The target is a suppressor of fused domain protein from Actinomycetes, and the sequence used here may represent a single domain of it. Its binding site consists of an exposed strand flanked by helices and loops. The binder is a nanobody of 123 residues.

Target sequence: MTEIVYDNLPDGLLTVLTYGLSLAEHPDWQLGSPELCLSVNSANVIWAHAVGFLAEQLRGTCPFGYGSTINFGERIVPESEMTAFCVSAPLVLDRGDCLGIDVGPAGHESHDVINIQGMYPIHEVERQFINEYGLAAFWKSDWEPANVLRRPAI

Starting nanobody: QVQLQESGGGLVQAGGSLRLSCTTSGFISGIVKISWFRQAPGEEREFVGAIRLKSGGTDYADSVKGRFTISRDNAKNTFYLQMNSLKTEDTAVYYCAALSFERGPGLDIDIYWGQGTQVTVSS

Predicted starting complex, target first:
């Protein structure tokens, strides 16, 4: 499992893309295999390590579908109170740049097509809200997706 | 909420053996994997090995492969890490972790951490 880290790209954000999760197999990956993306307003590379850790530990067991939540079980970094993630479309990529990415030779296998999934740090109360009311309901609240020091939106 | 408690840590001579236990308590629905990690002072937490509950399949880090074995009590609430041929570089706090899945509007994944147990291997 490899993490590719883009410092200050876009400006003010640390952006992480995983490589290696899509090499695992999962029955729900019939239309492409995931890689994970995170964009946060922090210079702390532990955010990247956390995403790589989850990709490695959950490969083959978690489909990383939109609306999923992940309780990290502790603070992700010492300076943020956030302990969880939700999965949605990547913050910094357009839909055409994150869905159905064909990286294989000619002739299609599902694990040669990659979908990039956005990982969003969230608070525990937000994780509980998403699990009760769904991701769409949470997105209606006014929150700053890249701000890892924000107060809970709910 | 799930709670994990490690036990069986202690001081052991290099070349010796030790068995750690991880006992789960509380409601444990949807647990799919039990993992062991370790952390030496000033280092990041390192994967040691895991057992998948449905298949019983195990995985190990290269540094412990062939020396460490993960198993499960047939009564189901205790998991073991058998550590053989211990080396001084195995000195660390050892943690067990449970990975669980729960269905809802989306998939909810939880990682539960134990408190850790100290293993010290002296030369």
């Amino acid at each position: 499992m490899t993490e590719i880290v883009y410092d200050n790209l876009p400006d003010g954000l640390l952006t992480v893309l995983t490589y290696g999760l899509s090499l695992a197999e999962h029955p729900d990956w019939q239309l492409g295999s995931p890689e994970l993306c995170l964009s946060v307003n922090s210079a702390n590379v532990i955010w990247a390590h956390a995403v790589g850790f989850l990709a490695e530990q959950l490969r083959g067991t978690c489909p990383f579908g939109y609306g999923s939540t992940i309780n990290f079980g502790e603070r992700i970094v010492p300076e943020s109170e956030m302990t969880a993630f939700c999965v949605s479309a990547p913050l910094v990529l357009d839909r055409g740049d994150c869905l159905g990415i064909d990286v294989g030779p000619a002739g299609h296998e599902s694990h040669d097509v990659i979908n990039i999934q956005g990982m969003y740090p969230i608070h525990e109360v937000e994780r509980q809200f998403i699990n009760e009311y769904g991701l769409a309901a949470f997105w209606k609240s006014d929150w700053e997706p890249a701000n890892v020091l924000r107060r809970p939106a709910i | 909420q799930v709670q994990l408690q490690e036990s069986g840590g202690g001081l052991v001579q290099a070349g010796g053996s030790l068995r750690l236990s991880c006992t789960t308590s509380g409601f444990i629905s949807g647990i799919v994997k039990i993992s062991w990690f370790r952390q030496a002072p000033g280092e990041e937490r390192e994967f040691v090995g895991a057992i998948r509950l449905k298949s019983g399949g195990t995985d190990y880090a290269d540094s412990v492969k062939g020396r460490f074995t993960i198993s499960r009590d047939n009564a189901k609430n205790t998991f073991y890490l058998q550590m053989n041929s211990l080396k001084t570089e195995d000195t660390a706090v050892y943690y067990c972790a449970a990975l669980s899945f729960e269905r809802g509007p989306g998939l909810d994944i939880d990682i539960y951490w134990g408190q850790g147990t100290q293993v010290t291997v002296s030369s």

All structures and effects on binding described here are computed rather than measured.

In the starting model, the nanobody's third binding loop, CDR3, lies along the target strand and makes backbone hydrogen bonds with its T69 and N71. Side chains of the loop reach target L58, T61, C62 and P63 in one direction and target R127 and N131 in another. The binder's framework also takes part, with F37 and W113 resting on target F53. Each step below alters the parent, meaning the best design so far, and is judged against it.

The first substitution is I111P, in CDR3, where the isoleucine makes a backbone hydrogen bond with target N71. The predicted outcome is a large loss of binding, and the parent is retained. The variant cannot be placed on the target with confidence. Proline has no amide hydrogen and restricts the backbone, so it plausibly disrupts the pairing of the strands as well as removing the isoleucine side chain.

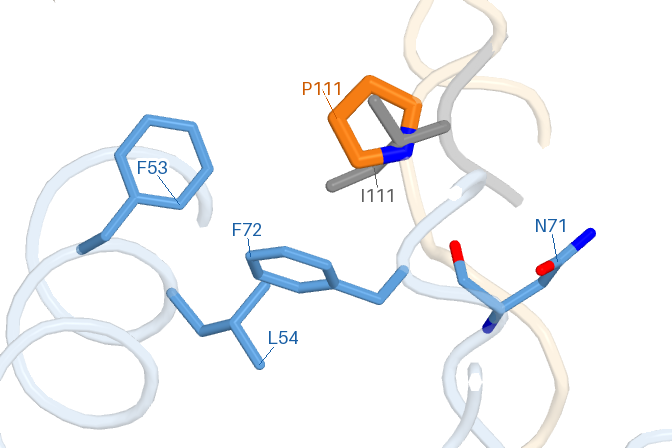
I111P laid onto the parent's pose near target F53, L54, N71 and F72, with the old side chain gray, the new one orange and target residues blue. In every panel, a dashed line is a polar contact in that particular model; a bond that most other predictions lack is treated as absent in the text.

I109V shortens a CDR3 residue that sits against target L58, C62 and I70 and pairs with the backbone of target T69 and N71. Modelled binding is on par with that of the parent, so I109 stays. Valine gives up C62 but preserves the other contacts, which suggests that a slightly smaller aliphatic group serves this hydrophobic patch adequately.

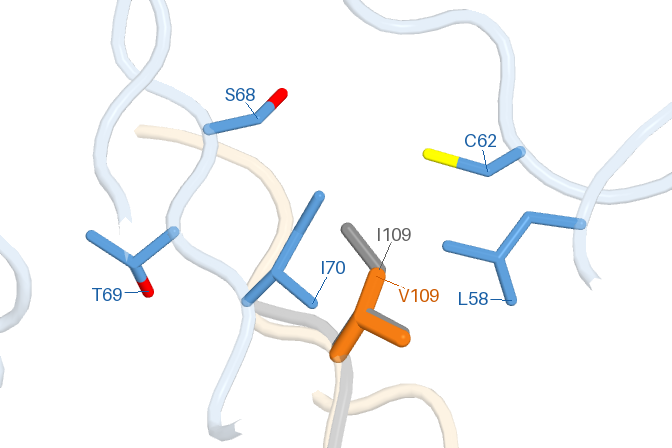
I109V among target L58, C62, S68, T69 and I70.

P105R replaces a CDR3 proline that lies against target N131 and G134. This variant is predicted to bind better and becomes the parent. Arginine extends the contact to target E132 and Y133, and its backbone forms a hydrogen bond with that of N131. Broader coverage of this helix end, perhaps helped by release from the proline ring, is the likely benefit. No salt bridge with E132 is seen.

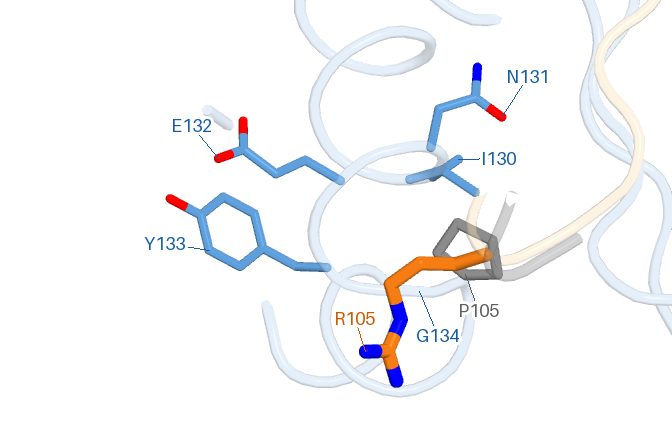
P105R beside target I130, N131, E132, Y133 and G134.

I111T puts a small polar side chain on the residue that pairs with target N71. In its presence, computed binding appears greatly diminished, and it is rejected. The model finds no reliable arrangement for the complex. Threonine retains both the amide hydrogen and the branched shape of isoleucine, so the inference is that hydrophobic character matters here, close to target F53 and L54.

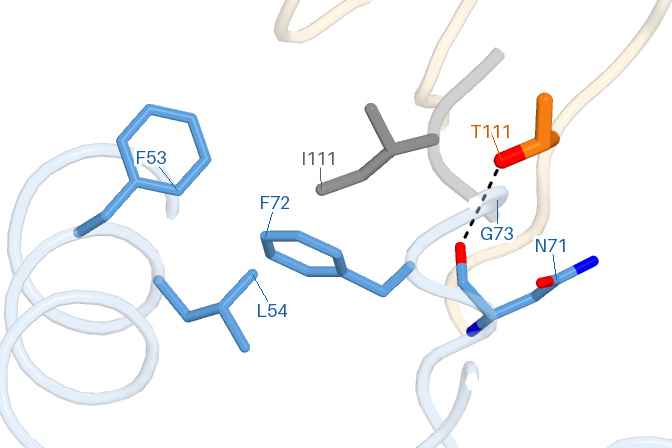
I111T with target F53, L54, N71, F72 and G73.

The next step combines K33I in CDR1 with L107Y in CDR3. The lysine donates a hydrogen bond to the backbone of target Q57, while the leucine touches target P63 and pairs with target T69. The outcome is no real change in predicted binding, and neither substitution is kept. Y107 preserves the leucine's contacts and adds a hydrogen bond to target D28, whereas I33 only grazes Q57. Elsewhere, binder S35 bonds to Q57 and binder I111 meets target F72, but binder R105 loses its backbone bond and packing with target N131. Gains and losses may cancel, although the separate effects are unknown.

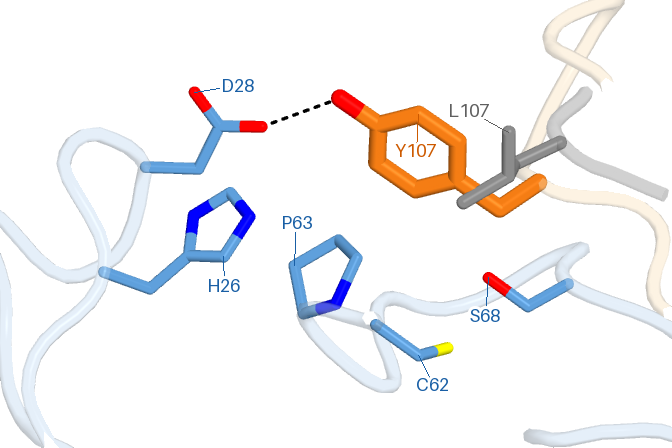
L107Y near target H26, D28, C62, P63 and S68.

G106T adds a side chain to a CDR3 glycine that has only slight contact with target G67 and N131. Expected binding matches that of the parent, which is retained. Threonine settles against G67 and hydrogen bonds to N131, but binder R105 no longer packs against N131. The neighbours seem to trade one contact for another.

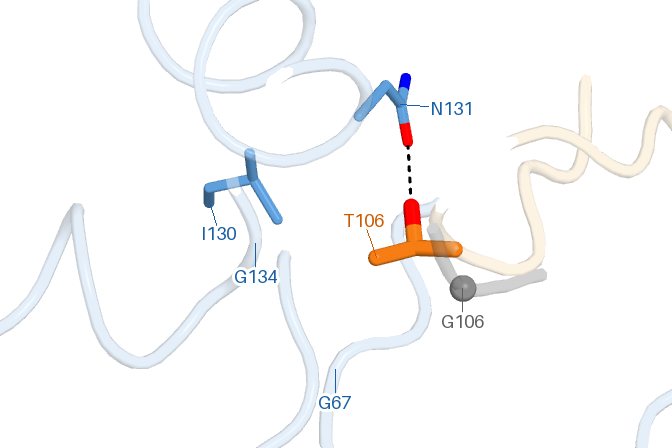
G106T with target G67, I130, N131 and G134.

I111W places a large aromatic ring on the residue whose backbone bonds to target N71. The variant is predicted to bind worse and is dropped. Tryptophan maintains the backbone bond and reaches target Q57. A hydrophobic group apparently suffices to hold the pose, but this one probably fits the space less well than isoleucine.

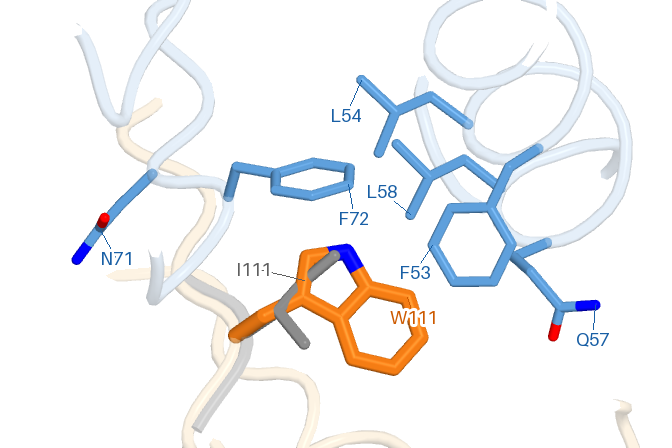
I111W among target F53, L54, Q57, L58, N71 and F72.

R105H exchanges the arginine that covers target N131 through G134. With histidine present, modelled binding appears unaffected, and R105 remains. Histidine keeps the backbone bond to N131, lies against target E132, Y133 and G134, and hydrogen bonds to the E132 backbone. Since a largely neutral residue does as well, covering the helix end seems more important than carrying a positive charge.

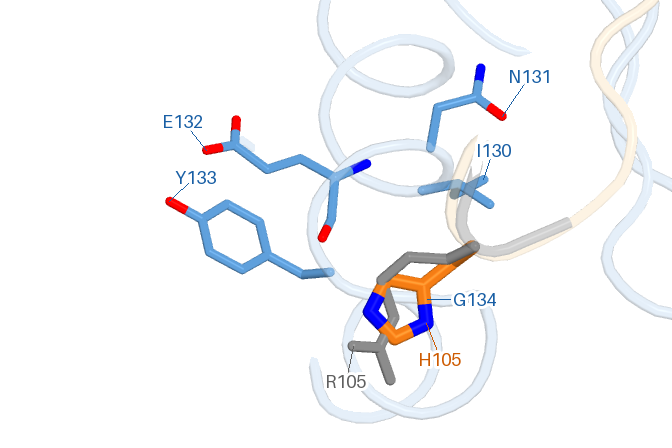
R105H beside target I130, N131, E132, Y133 and G134.

K33F replaces the CDR1 lysine that bonds to the backbone of target Q57. The computed outcome is a loss of binding, so the lysine stays. Phenylalanine touches target T61 but cannot make the hydrogen bond, and binder L99 loses contact with target L58. Isoleucine also lacks that bond and was tolerated alongside L107Y, so disturbance of nearby packing by the ring may be part of the cost.

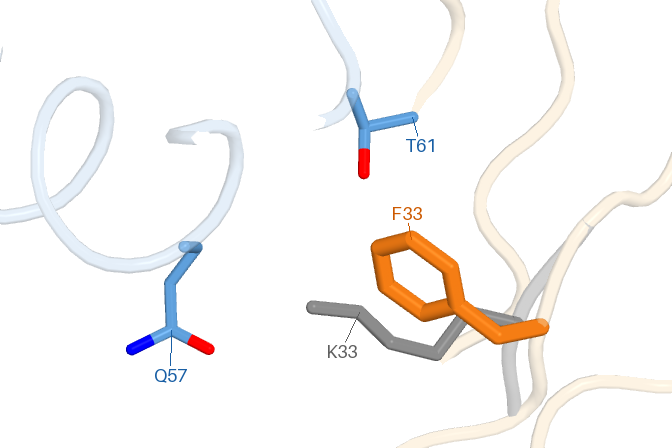
K33F next to target Q57 and T61.

I111S trims the residue paired with target N71 to a short hydroxyl side chain. Predicted binding is far worse than that of the parent, and the variant is discarded. No dependable model of the complex emerges. As with threonine, a backbone able to hydrogen bond seems insufficient without a nonpolar side chain to support it.

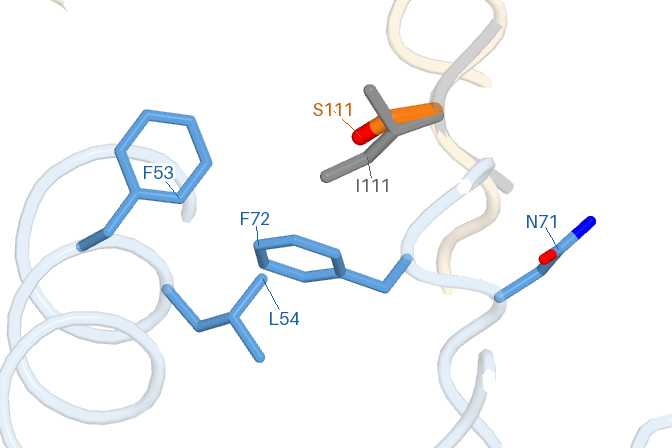
I111S laid onto the parent's pose, with target F53, L54, N71 and F72.

G104P and I111P are made together in CDR3, where the glycine lightly brushes target N131 and the isoleucine pairs with target N71. The variant is expected to bind far worse and is dropped. Its position on the target is uncertain. I111P alone had a similar effect in the starting design and could account for the result, which leaves the effect of G104P unknown.

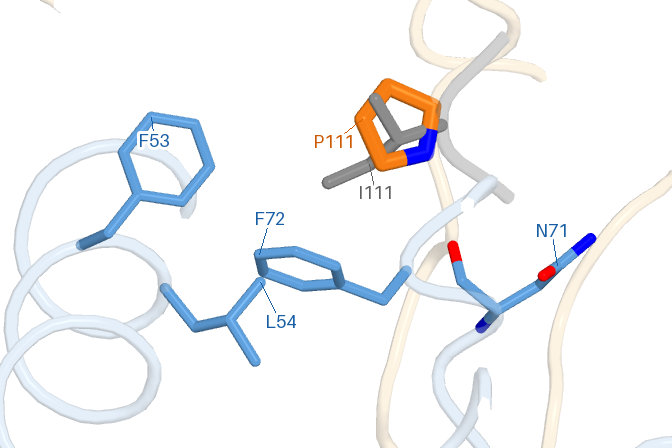
I111P in the double variant, laid onto the parent's pose near target F53, L54, N71 and F72.

G104L changes only that glycine at the margin of target N131. In its presence, predicted binding appears unchanged, and G104 is retained. Leucine rests on N131 and binder F47 gains contact with target Q57, while binder R105 loses its backbone bond to N131. Once again, added contact in this part of the loop may be offset next door.

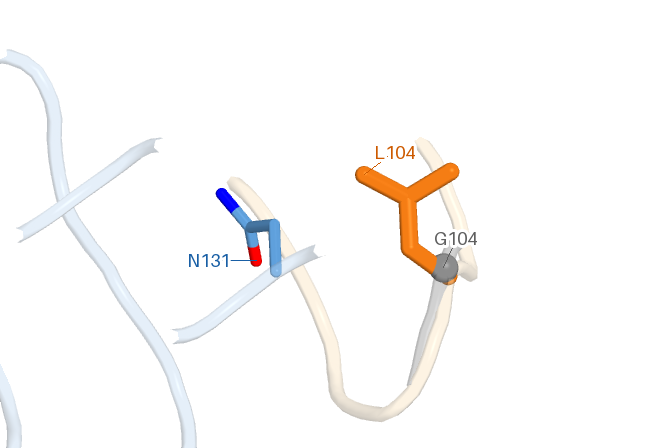
G104L beside target N131.

D110S removes a CDR3 aspartate that packs against and hydrogen bonds to target N71 and forms a salt bridge with target R127. The outcome is a predicted gain in binding, and the new parent carries R105 and S110. Serine keeps only the packing against N71, so the contacts do not explain the gain. One possibility is that binder D108 already pairs with R127, and an additional carboxylate costs more to strip of water than it returns.

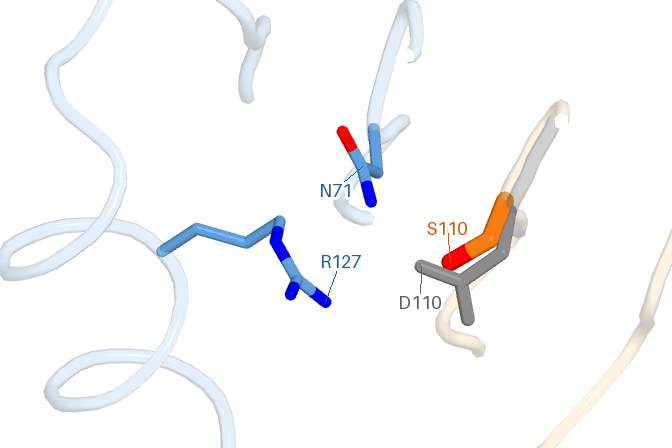
D110S with target N71 and R127.

I111V takes a single carbon from the residue that pairs with target N71. Computed binding is worse than that of the parent, so isoleucine stays. The backbone bond survives, which points to the side chain: valine probably fills the space near target F53 and L54 less completely. The same substitution was tolerated at binder position 109, showing how much its effect depends on the surroundings.

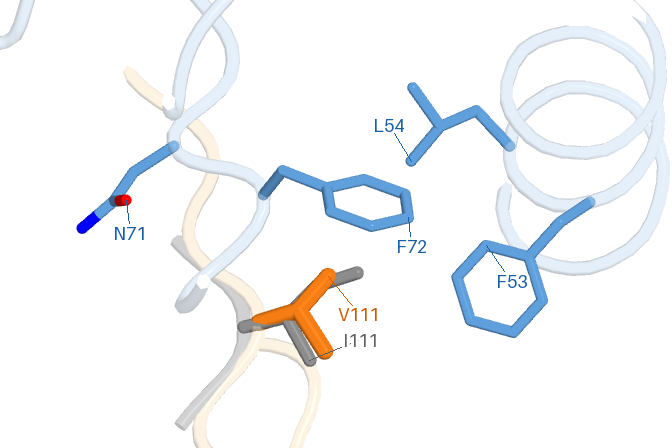
I111V near target F53, L54, N71 and F72.

R52I alters a CDR2 arginine that makes no persistent contact with the target. The variant shows neither gain nor loss in predicted binding and is not carried forward. Isoleucine does not engage the target either, consistent with a position outside the working interface.

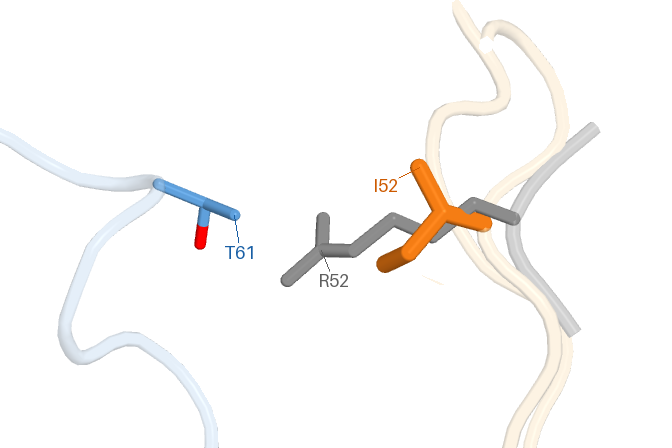
R52I shown with target T61.

S110Y enlarges the serine that lies against target N71. With tyrosine present, modelled binding appears sharply diminished, and the parent stands. Tyrosine still touches N71, and it both packs against and hydrogen bonds to target R127, so the contacts alone do not account for the loss. The ring may crowd a site suited to small residues.

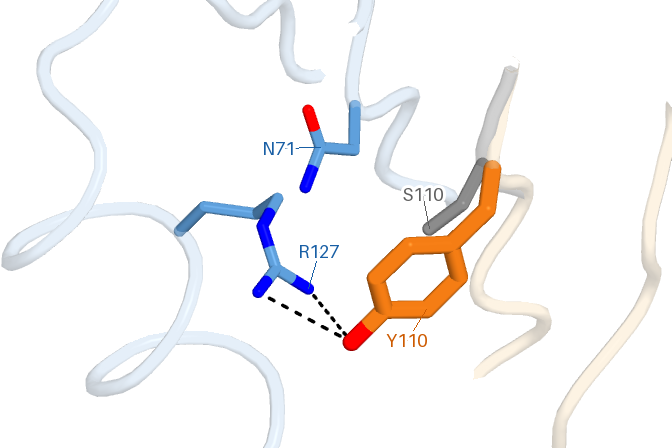
S110Y with target N71 and R127.

G30S and S110N are introduced together. The CDR1 glycine has no lasting contact with the target, and the serine rests on target N71. The outcome is a gain in computed binding, and both substitutions pass into the parent. S30 remains out of steady contact, whereas N110 keeps the packing and restores a hydrogen bond to N71 without the charge of aspartate. That chemistry offers a plausible explanation, but neither substitution is tested alone, so the gain belongs to the pair.

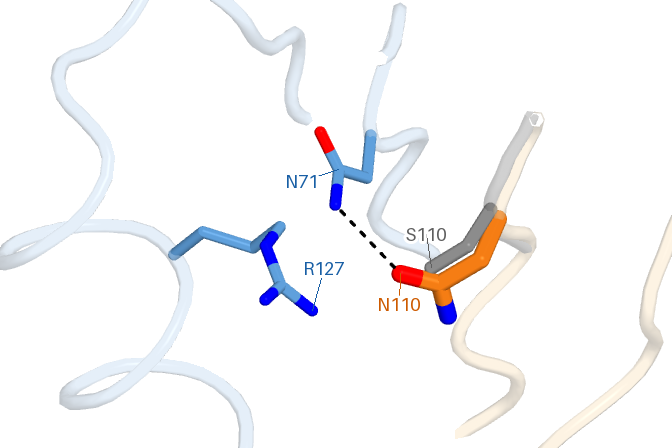
S110N with target N71 and R127.

I109H places a polar ring where isoleucine meets target L58, C62 and I70. Predicted binding is worse than that of the parent, and the substitution is rejected. Histidine preserves the backbone pairing and the contacts with L58 and C62, but exchanges I70 for target T61. Binder F101 loses its contacts with T61 and C62, while binder N110 gains a hydrogen bond to target R127. The ring likely suits the hydrophobic patch poorly and displaces F101.

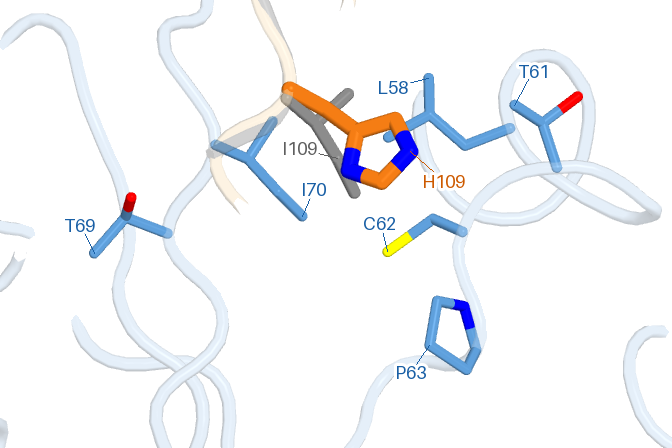
I109H among target L58, T61, C62, P63, T69 and I70.

The best design of the series differs from the start by G30S, P105R and D110N. It is predicted to bind far better than the starting nanobody, and its interface is modelled with confidence.

Final nanobody: QVQLQESGGGLVQAGGSLRLSCTTSGFISSIVKISWFRQAPGEEREFVGAIRLKSGGTDYADSVKGRFTISRDNAKNTFYLQMNSLKTEDTAVYYCAALSFERGRGLDINIYWGQGTQVTVSS

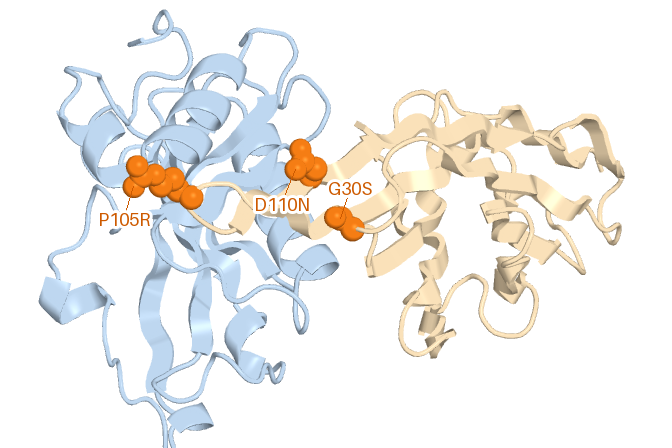
The whole final complex, with the target pale blue, the binder pale orange and the side chains that differ from the start as orange spheres.

For this target, the predictions favor a CDR3 that pairs with the exposed strand, using the backbone of binder L107, I109 and I111 to engage target T69 and N71. Binder position 111 is the most demanding of those tested. Isoleucine is preferred, valine and tryptophan fall short, and proline or a small polar residue brings a large loss. Position 109 needs an aliphatic side chain, isoleucine or valine, against target L58 and I70. Between them, position 110 does best with a compact, neutral, polar residue facing target N71. At position 105, arginine or histidine covers the helix end around target N131 to G134 more fully than proline.

Several unvaried contacts surround this core, and their individual worth is untested. Binder D108 bonds to target T69, R127 and N131, while binder L99 and F101 cover target L58, T61 and C62. In the framework, the aromatic F37 and W113 lie on target F53, E44 hydrogen bonds to target H49, and R45 forms a salt bridge with target E74.

The predictions favor keeping lysine at binder position 33, where it reaches the backbone of target Q57, and avoiding the rings tried at positions 33, 109, 110 and 111. They show no advantage in enlarging the glycines at 104 and 106. A side chain's size and polarity should match its surroundings, since an added contact is no assurance of better predicted binding.